Researcher: How does a small helical protein grip a surface that mixes exposed aromatic and aliphatic side chains with charges and backbone groups needing polar partners? The target is a YkgJ family cysteine cluster protein from Armatimonadota, possibly just one domain of it.

Target: MPTLLPTTDSSDDATRAQWRRFIEEREALTKTMHLSVCNGCDGCGIRCTAGIFVTRDEYQSVQSYLATLPSSETGRVLSQNKTVPWPGAEDSGATVRLCQFRDTENNNCFVYPARPTVCRLMGQTTWLPCPIEAVPEYAENAPAVWNQYRRFERKTWEEWEMGQSSDQVTAAQSPTRSPLP

Starting minibinder: MDELEKKVKELVEYYYKEKGIYYLDPDHIPFKQYIMDELYKEFDDLDDEETQDRIHKLVKKYVKKLKEQ

This is the structural model for those sequences.
Amino acid sequence: MPTLLPTTDSSDDATRAQWRRFIEEREALTKTMHLSVCNGCDGCGIRCTAGIFVTRDEYQSVQSYLATLPSSETGRVLSQNKTVPWPGAEDSGATVRLCQFRDTENNNCFVYPARPTVCRLMGQTTWLPCPIEAVPEYAENAPAVWNQYRRFERKTWEEWEMGQSSDQVTAAQSPTRSPLP
Amino acid sequence: MDELEKKVKELVEYYYKEKGIYYLDPDHIPFKQYIMDELYKEFDDLDDEETQDRIHKLVKKYVKKLKEQ
Repeated sequence: MPTLLPTTDSSDDATRAQWRRFIEEREALTKTMHLSVCNGCDGCGIRCTAGIFVTRDEYQSVQSYLATLPSSETGRVLSQNKTVPWPGAEDSGATVRLCQFRDTENNNCFVYPARPTVCRLMGQTTWLPCPIEAVPEYAENAPAVWNQYRRFERKTWEEWEMGQSSDQVTAAQSPTRSPLP
Repeated sequence: MDELEKKVKELVEYYYKEKGIYYLDPDHIPFKQYIMDELYKEFDDLDDEETQDRIHKLVKKYVKKLKEQ
């Protein structure tokens, strides 16, 4: 069955076509990665802090994945306290806010199969390398994949959930990002 | 110091001003996402591994300098 194209917003049609082509390139990159060393590893889990920017399609993919999970498990993970002491500076009172999908009881990403692109690149490129050096060889084309990815409109999770294009966000940020997450 | 290094220094110092010292972790996704997004606005030809490695090392350099103040 052919997929019907959206008929209500032609700019979204072009963007979704670009996103589908991007996903093909990201999938090709993934095949070159040494992902087996990350199976069961939590060596970079504390680096998963709140404030990443994701595309609309990534937001929707995570929402679709969450819909396949028991709502009680989603509730358990989302209700966890995400403000934890900063590692190595615990006596200072400094804290870090972890990603909402970090499961602090099981020490994993609750939405791992649906991770946004930047999360898939973590540990796999020379720019964003594995912090414990467990990855033996970094993916060569990862910089070019990032350069394509950055051109998509990206917002924080909270911004996509509000469904709003605020004057500050819309006017100042197309095609650029907010200064800081 | 070349223009790439000057810009990395500027971006790291700006992020420090806005977020404080503990958020300056070269391995944290939001920080590195900010750095890369801003660099691609000003520079062409960042896609090779040698340049990407240099950017990472420059970020570490200027984070270390700020933490040592």

Modeller: It has to cover greasy patches without stranding polar groups. All structures and outcomes here come from computation, not from measurement.

Researcher: In the binder, I29 in helix 2 lies against the target's I52, V118 and M122, and loop residue D47 hydrogen-bonds to its N147. Would I29L/D47E give me a better binder?

Modeller: No, a worse one is predicted. Binder L29 shifts to target C48, M122 and L128, while E47 keeps the N147 bond. Either change in shape could be responsible.

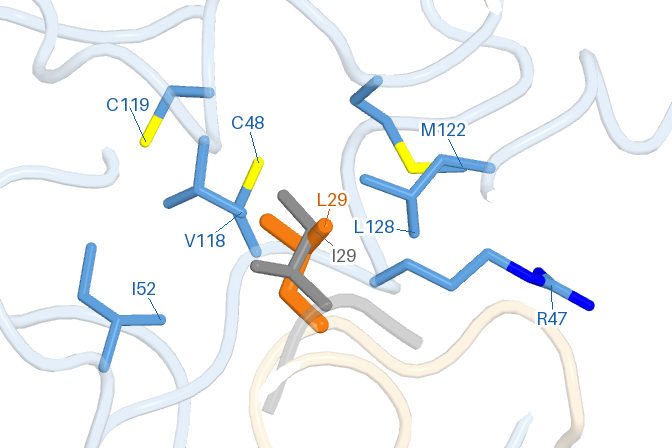
I29L near target I52, V118, M122 and L128, with the old side chain gray, the new one orange and target residues blue. These views use one predicted model apiece and draw its polar contacts as dashes; the text counts only contacts that most of the models share.

Researcher: The binder's loop residue D48 has no steady target contact. Could D48N tighten the hold?

Modeller: No, the predicted hold stays similar. N48 only grazes target P143, so its charge probably matters little.

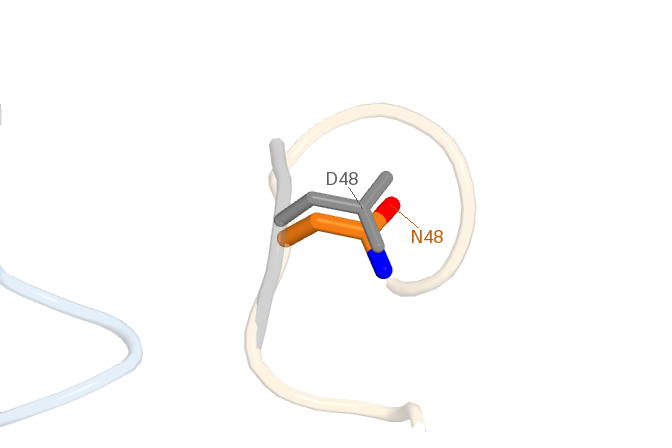
D48N, with no target residue close enough to draw.

Researcher: Binder E49, in helix 3, sits near the target's like-charged E140. What happens if I change it along with I29, in I29L/E49Q?

Modeller: Predicted binding goes up, making this the best design so far. Binder L29 touches target I52 and M122, and Q49 hydrogen-bonds to T125, T126 and the A139 backbone. Trading repulsion for hydrogen bonds is a plausible cause, though neither swap is isolated.

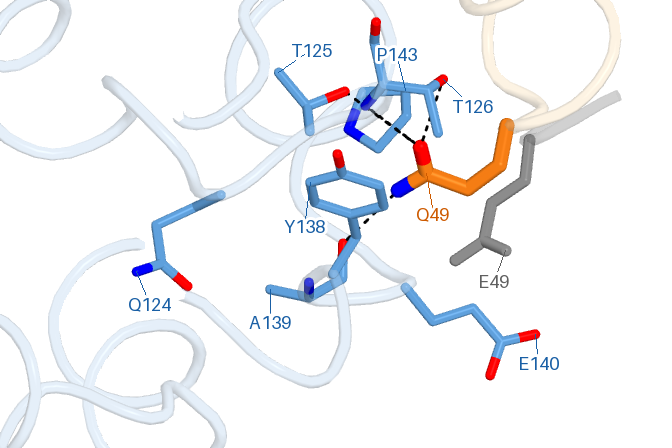
E49Q near target T125, T126, A139 and E140.

Researcher: In binder helix 3, Q52 hydrogen-bonds to target T125 and touches W127 and P143, while H56 rests against W127 and P129. Is Q52L/H56N an improvement?

Modeller: No, it is predicted to bind worse. Binder L52 cannot bond to T125, and N56 leaves P129, although it bonds to the T126 backbone. Either loss may matter.

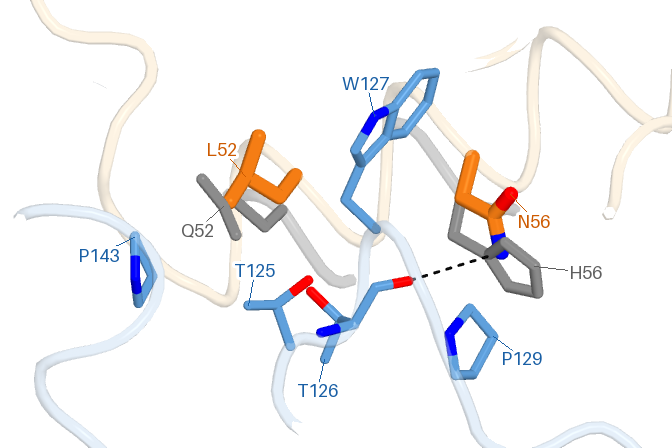
Q52L/H56N near target T125, W127, P129 and P143.

Researcher: Could Q52H alone, at that same T125 contact, give a tighter hold?

Modeller: Yes, a tighter hold is predicted, and H52 is carried forward. It keeps the bond to target T125 and the contacts with W127 and P143. A flat polar ring may fit there better while still hydrogen-bonding.

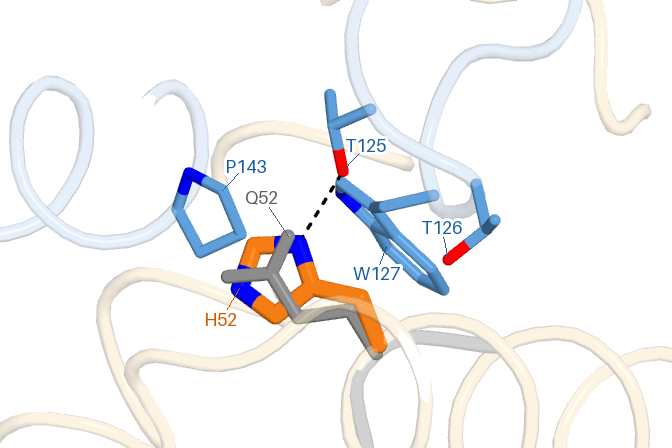
Q52H near target T125, W127 and P143.

Researcher: Binder D48 now skims target P143. What does D48N do in this background?

Modeller: Binding likely stays put. N48 makes the same glancing contact, so I keep D48.

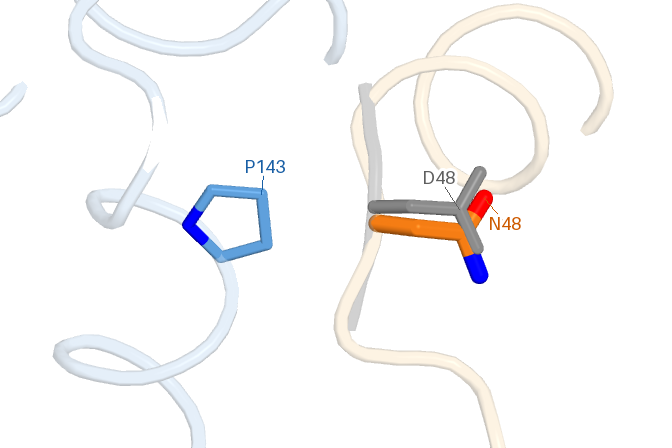
D48N beside target P143.

Researcher: Binder P30, early in helix 2, nestles against target G51 and I52. Would P30A make a better binder?

Modeller: No, the prediction is worse. Alanine keeps G51 but loses I52. Proline's ring probably fills that spot and may steady the start of the helix.

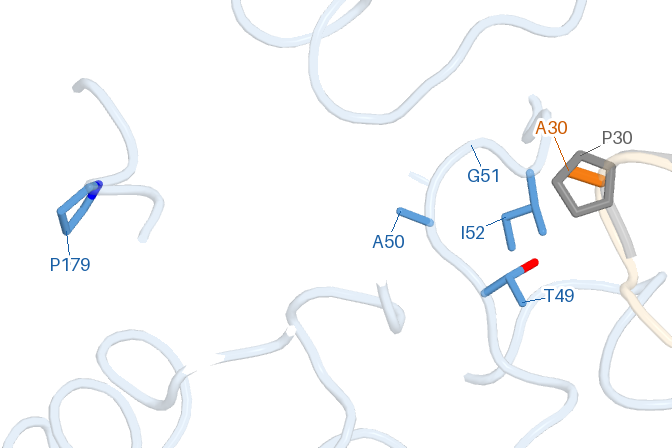
P30A near target G51 and I52.

Researcher: The binder's loop residue D27 forms a salt bridge with target R47, and Q49 bonds to the backbone of Q124, T126 and A139. Could D27W/Q49W grip harder?

Modeller: No, the modelled grip is looser. Binder W27 moves to target M122, P129 and P131, giving up the salt bridge. W49 keeps the A139 bond but loses Q124. Added bulk apparently fails to repay the lost polar contacts.

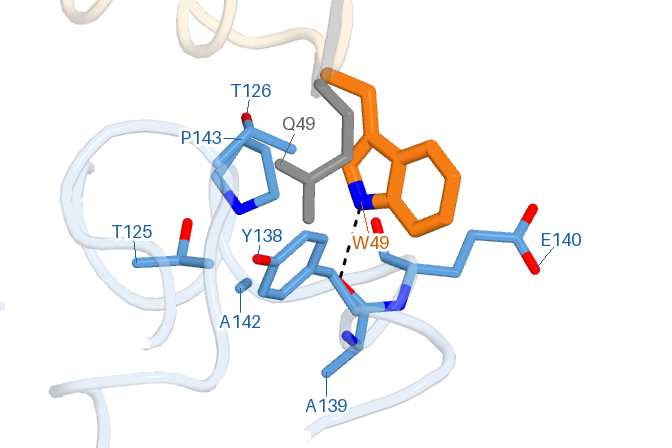
Q49W near target T126, Y138, A139 and P143.

Researcher: Binder Y40, in helix 2, lies along target W146, N147 and R150 and bonds to the P143 backbone. I55, in helix 3, touches W127. What happens with Y40G/I55L?

Modeller: Binding likely rises, and both swaps join the best design so far. Binder G40 hardly reaches the target, L55 still meets W127, and D47 gains a backbone hydrogen bond with target A144. Removing the ring may let that loop settle, or leucine may fit better.

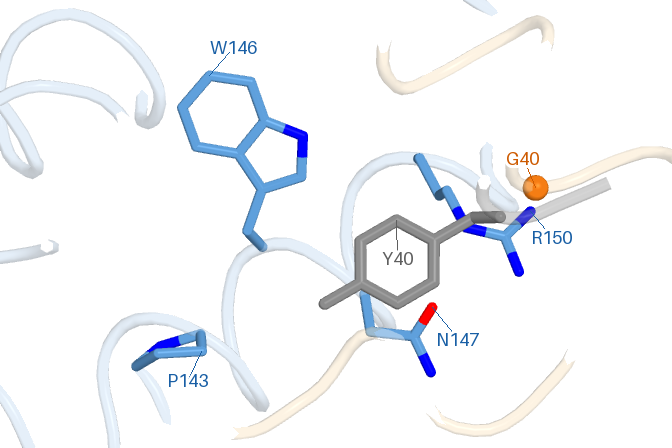
Y40G near target P143, W146, N147 and R150.

Researcher: Binder Q33, in helix 2, bonds to the target's F53 backbone and touches V118 and W146. Would changing it and the nearby proline, P30A/Q33K, improve things?

Modeller: No, the predicted binder is far worse. A30 makes only faint contacts, and K33 loses the backbone bond while bringing a positive charge near target R154. That repulsion could compound the loss of proline.

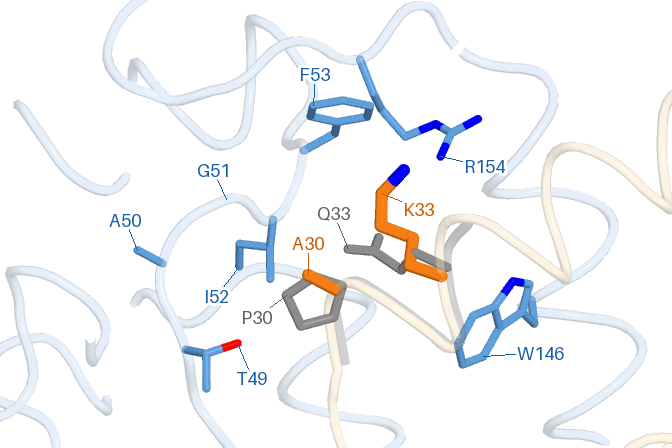
P30A/Q33K near target G51, I52, F53 and R154.

Researcher: The binder's loop residue H28 leans on target T49 and W86. Could H28S/P30A strengthen the hold?

Modeller: No, the computed hold is similar, so neither is kept. A30 again touches lightly, but binder S28 hydrogen-bonds to T49, and binder D25 and L29 gain polar contacts with target R47. These may offset the missing proline.

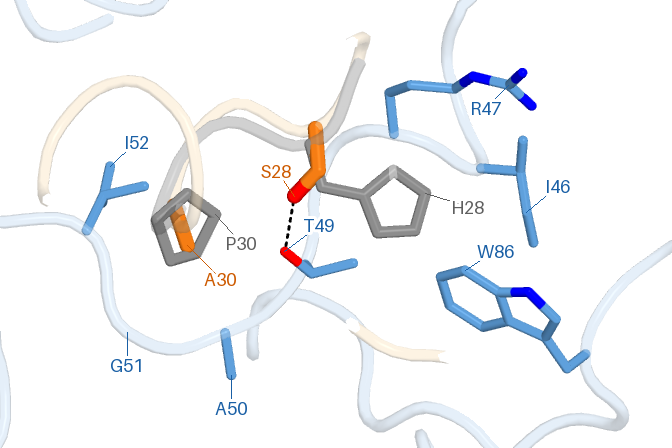
H28S/P30A near target R47, T49, I52 and W86.

Researcher: Binder D37, in helix 2, forms a salt bridge with target R154, and loop residue L46 brushes P143 and N147. How does D37V/L46M fare?

Modeller: Binding likely drops. Both new side chains only skim the target, so the lost salt bridge is my suspect.

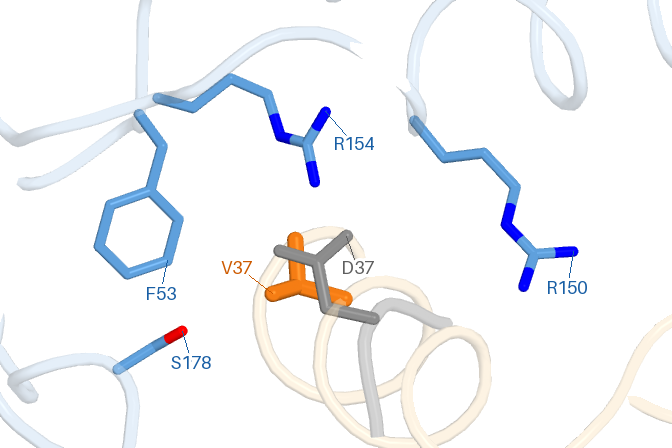
D37V near target F53, R150 and R154.

Researcher: Binder Y34, in helix 2, has no steady target contact, while Q49 has its bonds to the target backbone. Would Y34L/Q49Y be better?

Modeller: No, it comes out worse in prediction. L34 reaches target F53, but Y49 loses the bonds to the Q124 and T126 backbone that glutamine's side chain appears to supply. An aromatic ring may be a poor substitute for that amide.

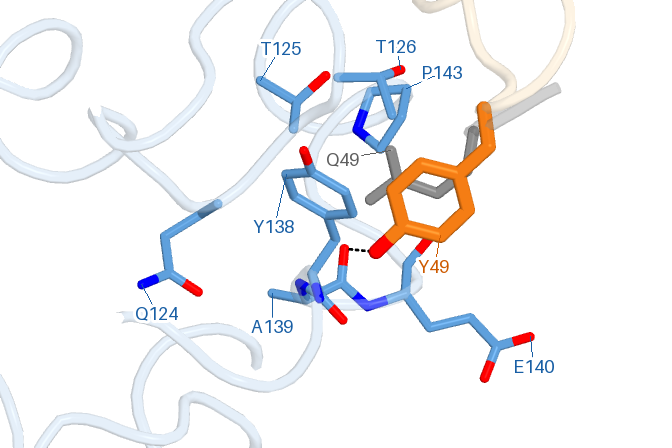
Q49Y near target Q124, T126, Y138 and A139.

Researcher: With binder D37 paired to target R154, and D47 against A144 and N147, could D37N/D47E hold more tightly?

Modeller: No, a looser hold is expected. E47 keeps the same contacts, while N37 reduces the salt bridge to a hydrogen bond. That suggests the charge matters, although D47E also appeared in an earlier weaker variant.

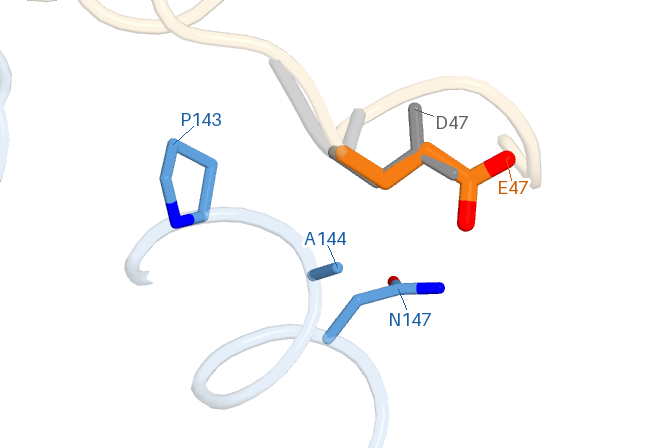
D47E near target P143, A144 and N147.

Researcher: Binder Q33 bonds to the target's F53 backbone, and G40 just brushes R150. What does Q33E/G40K do?

Modeller: Predicted binding falls. E33 keeps the bond but loses side-chain contact with F53 and W146. K40 bonds to target N147, while binder D47 loses its backbone bond with A144. A charge beside aromatics or renewed bulk at 40 could each cost something.

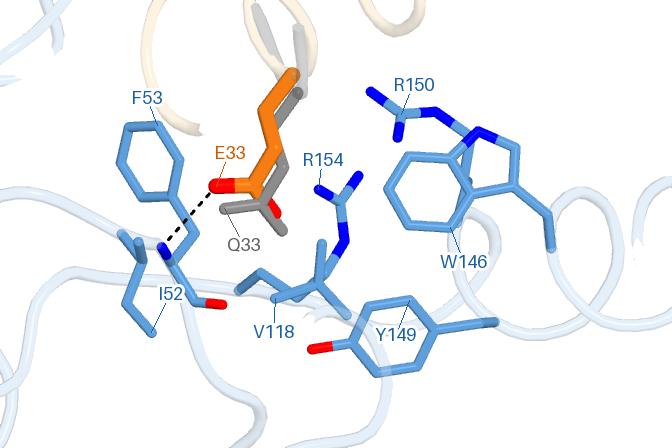
Q33E near target F53, V118 and W146.

Researcher: Would G40T alone, at that light contact with target R150, make a better binder?

Modeller: No, an equivalent one is predicted, and glycine stays. Threonine rests against R150, so a small side chain seems tolerable.

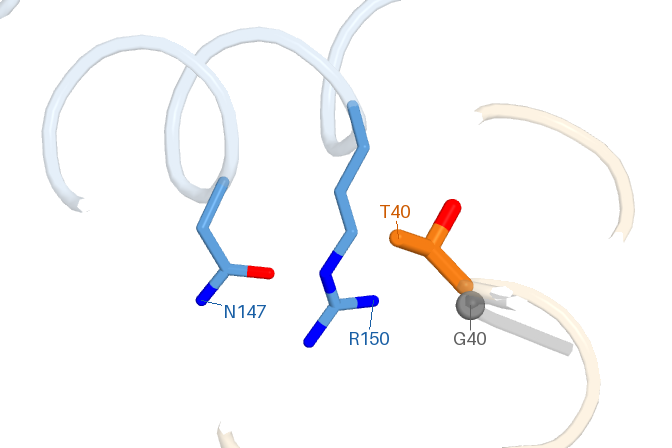
G40T near target N147 and R150.

Researcher: Binder D27 and D37 pair with target R47 and R154, respectively. Could D27E/D37F tighten the hold?

Modeller: No, the modelled hold loosens. E27 keeps its salt bridge, though not the backbone bond, and F37 merely lies against R154. This fits a preference for an acid at 37.

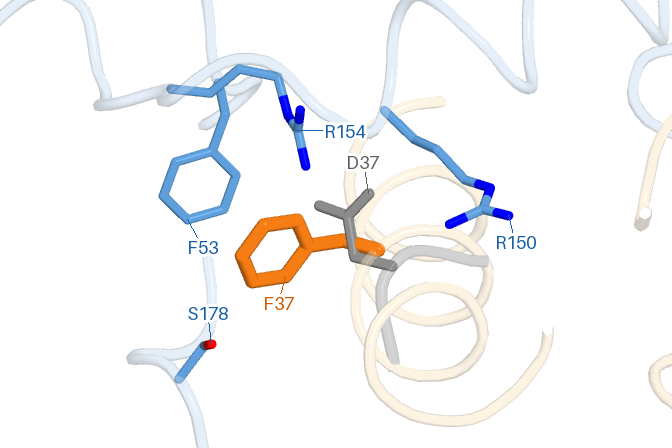
D37F near target F53, R150 and R154.

Researcher: Binder Y14, in helix 1, touches target L180. K32, in helix 2, hydrogen-bonds with W127 and lies against it and L128. What happens with Y14H/K32M?

Modeller: Binding likely drops sharply. H14 has no steady contact, and M32 touches W127 but loses the hydrogen bonds and L128. Methionine cannot replace lysine's amino group, though the lost tyrosine contact may also count.

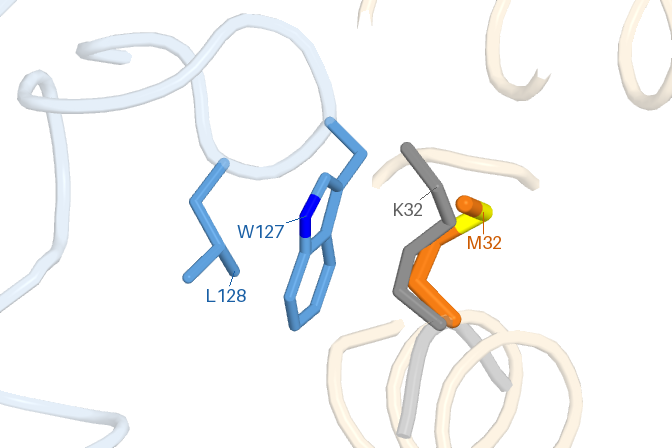
K32M near target W127 and L128.

Researcher: Which design is best overall?

Modeller: The one carrying I29L/Y40G/E49Q/Q52H/I55L, predicted to bind far better than the start, with a confidently modelled interface.

Final design: MDELEKKVKELVEYYYKEKGIYYLDPDHLPFKQYIMDELGKEFDDLDDQETHDRLHKLVKKYVKKLKEQ

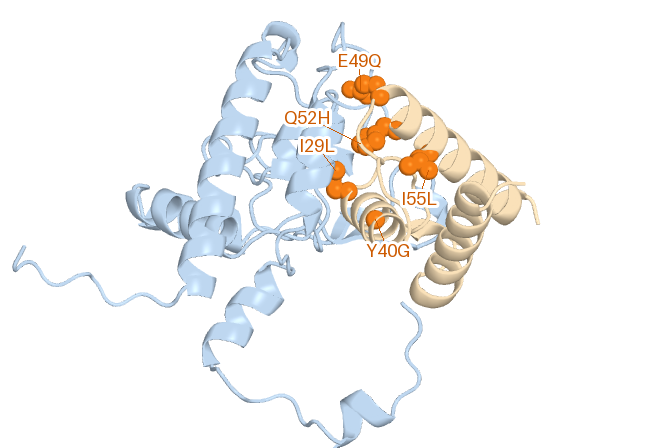
The final complex, with the target pale blue, the binder pale orange and the changed side chains as orange spheres.

Researcher: What does this target want from a binder?

Modeller: The predictions favor surrounding target W127 with binder K32, I35, M36, H52, L55, H56 and V59, while binder L29 and P30 cover the patch around target I52, and Y14 meets L180. Among polar groups, they favor neutral amides at binder 33 and 49 to bond with exposed target backbone, histidine at 52 for T125, lysine at 32 for the W127 backbone, and aspartates at 27 and 37 facing R47 and R154. Position 40 does well small, and 48 accepts either acid or amide.

They disfavor charges at 33, an acid or large aromatic at 49, neutral replacements at 37, and alanine at 30 without compensating contacts. Most of these preferences rest on paired swaps, so the clearest single-residue evidence is for H52 and P30.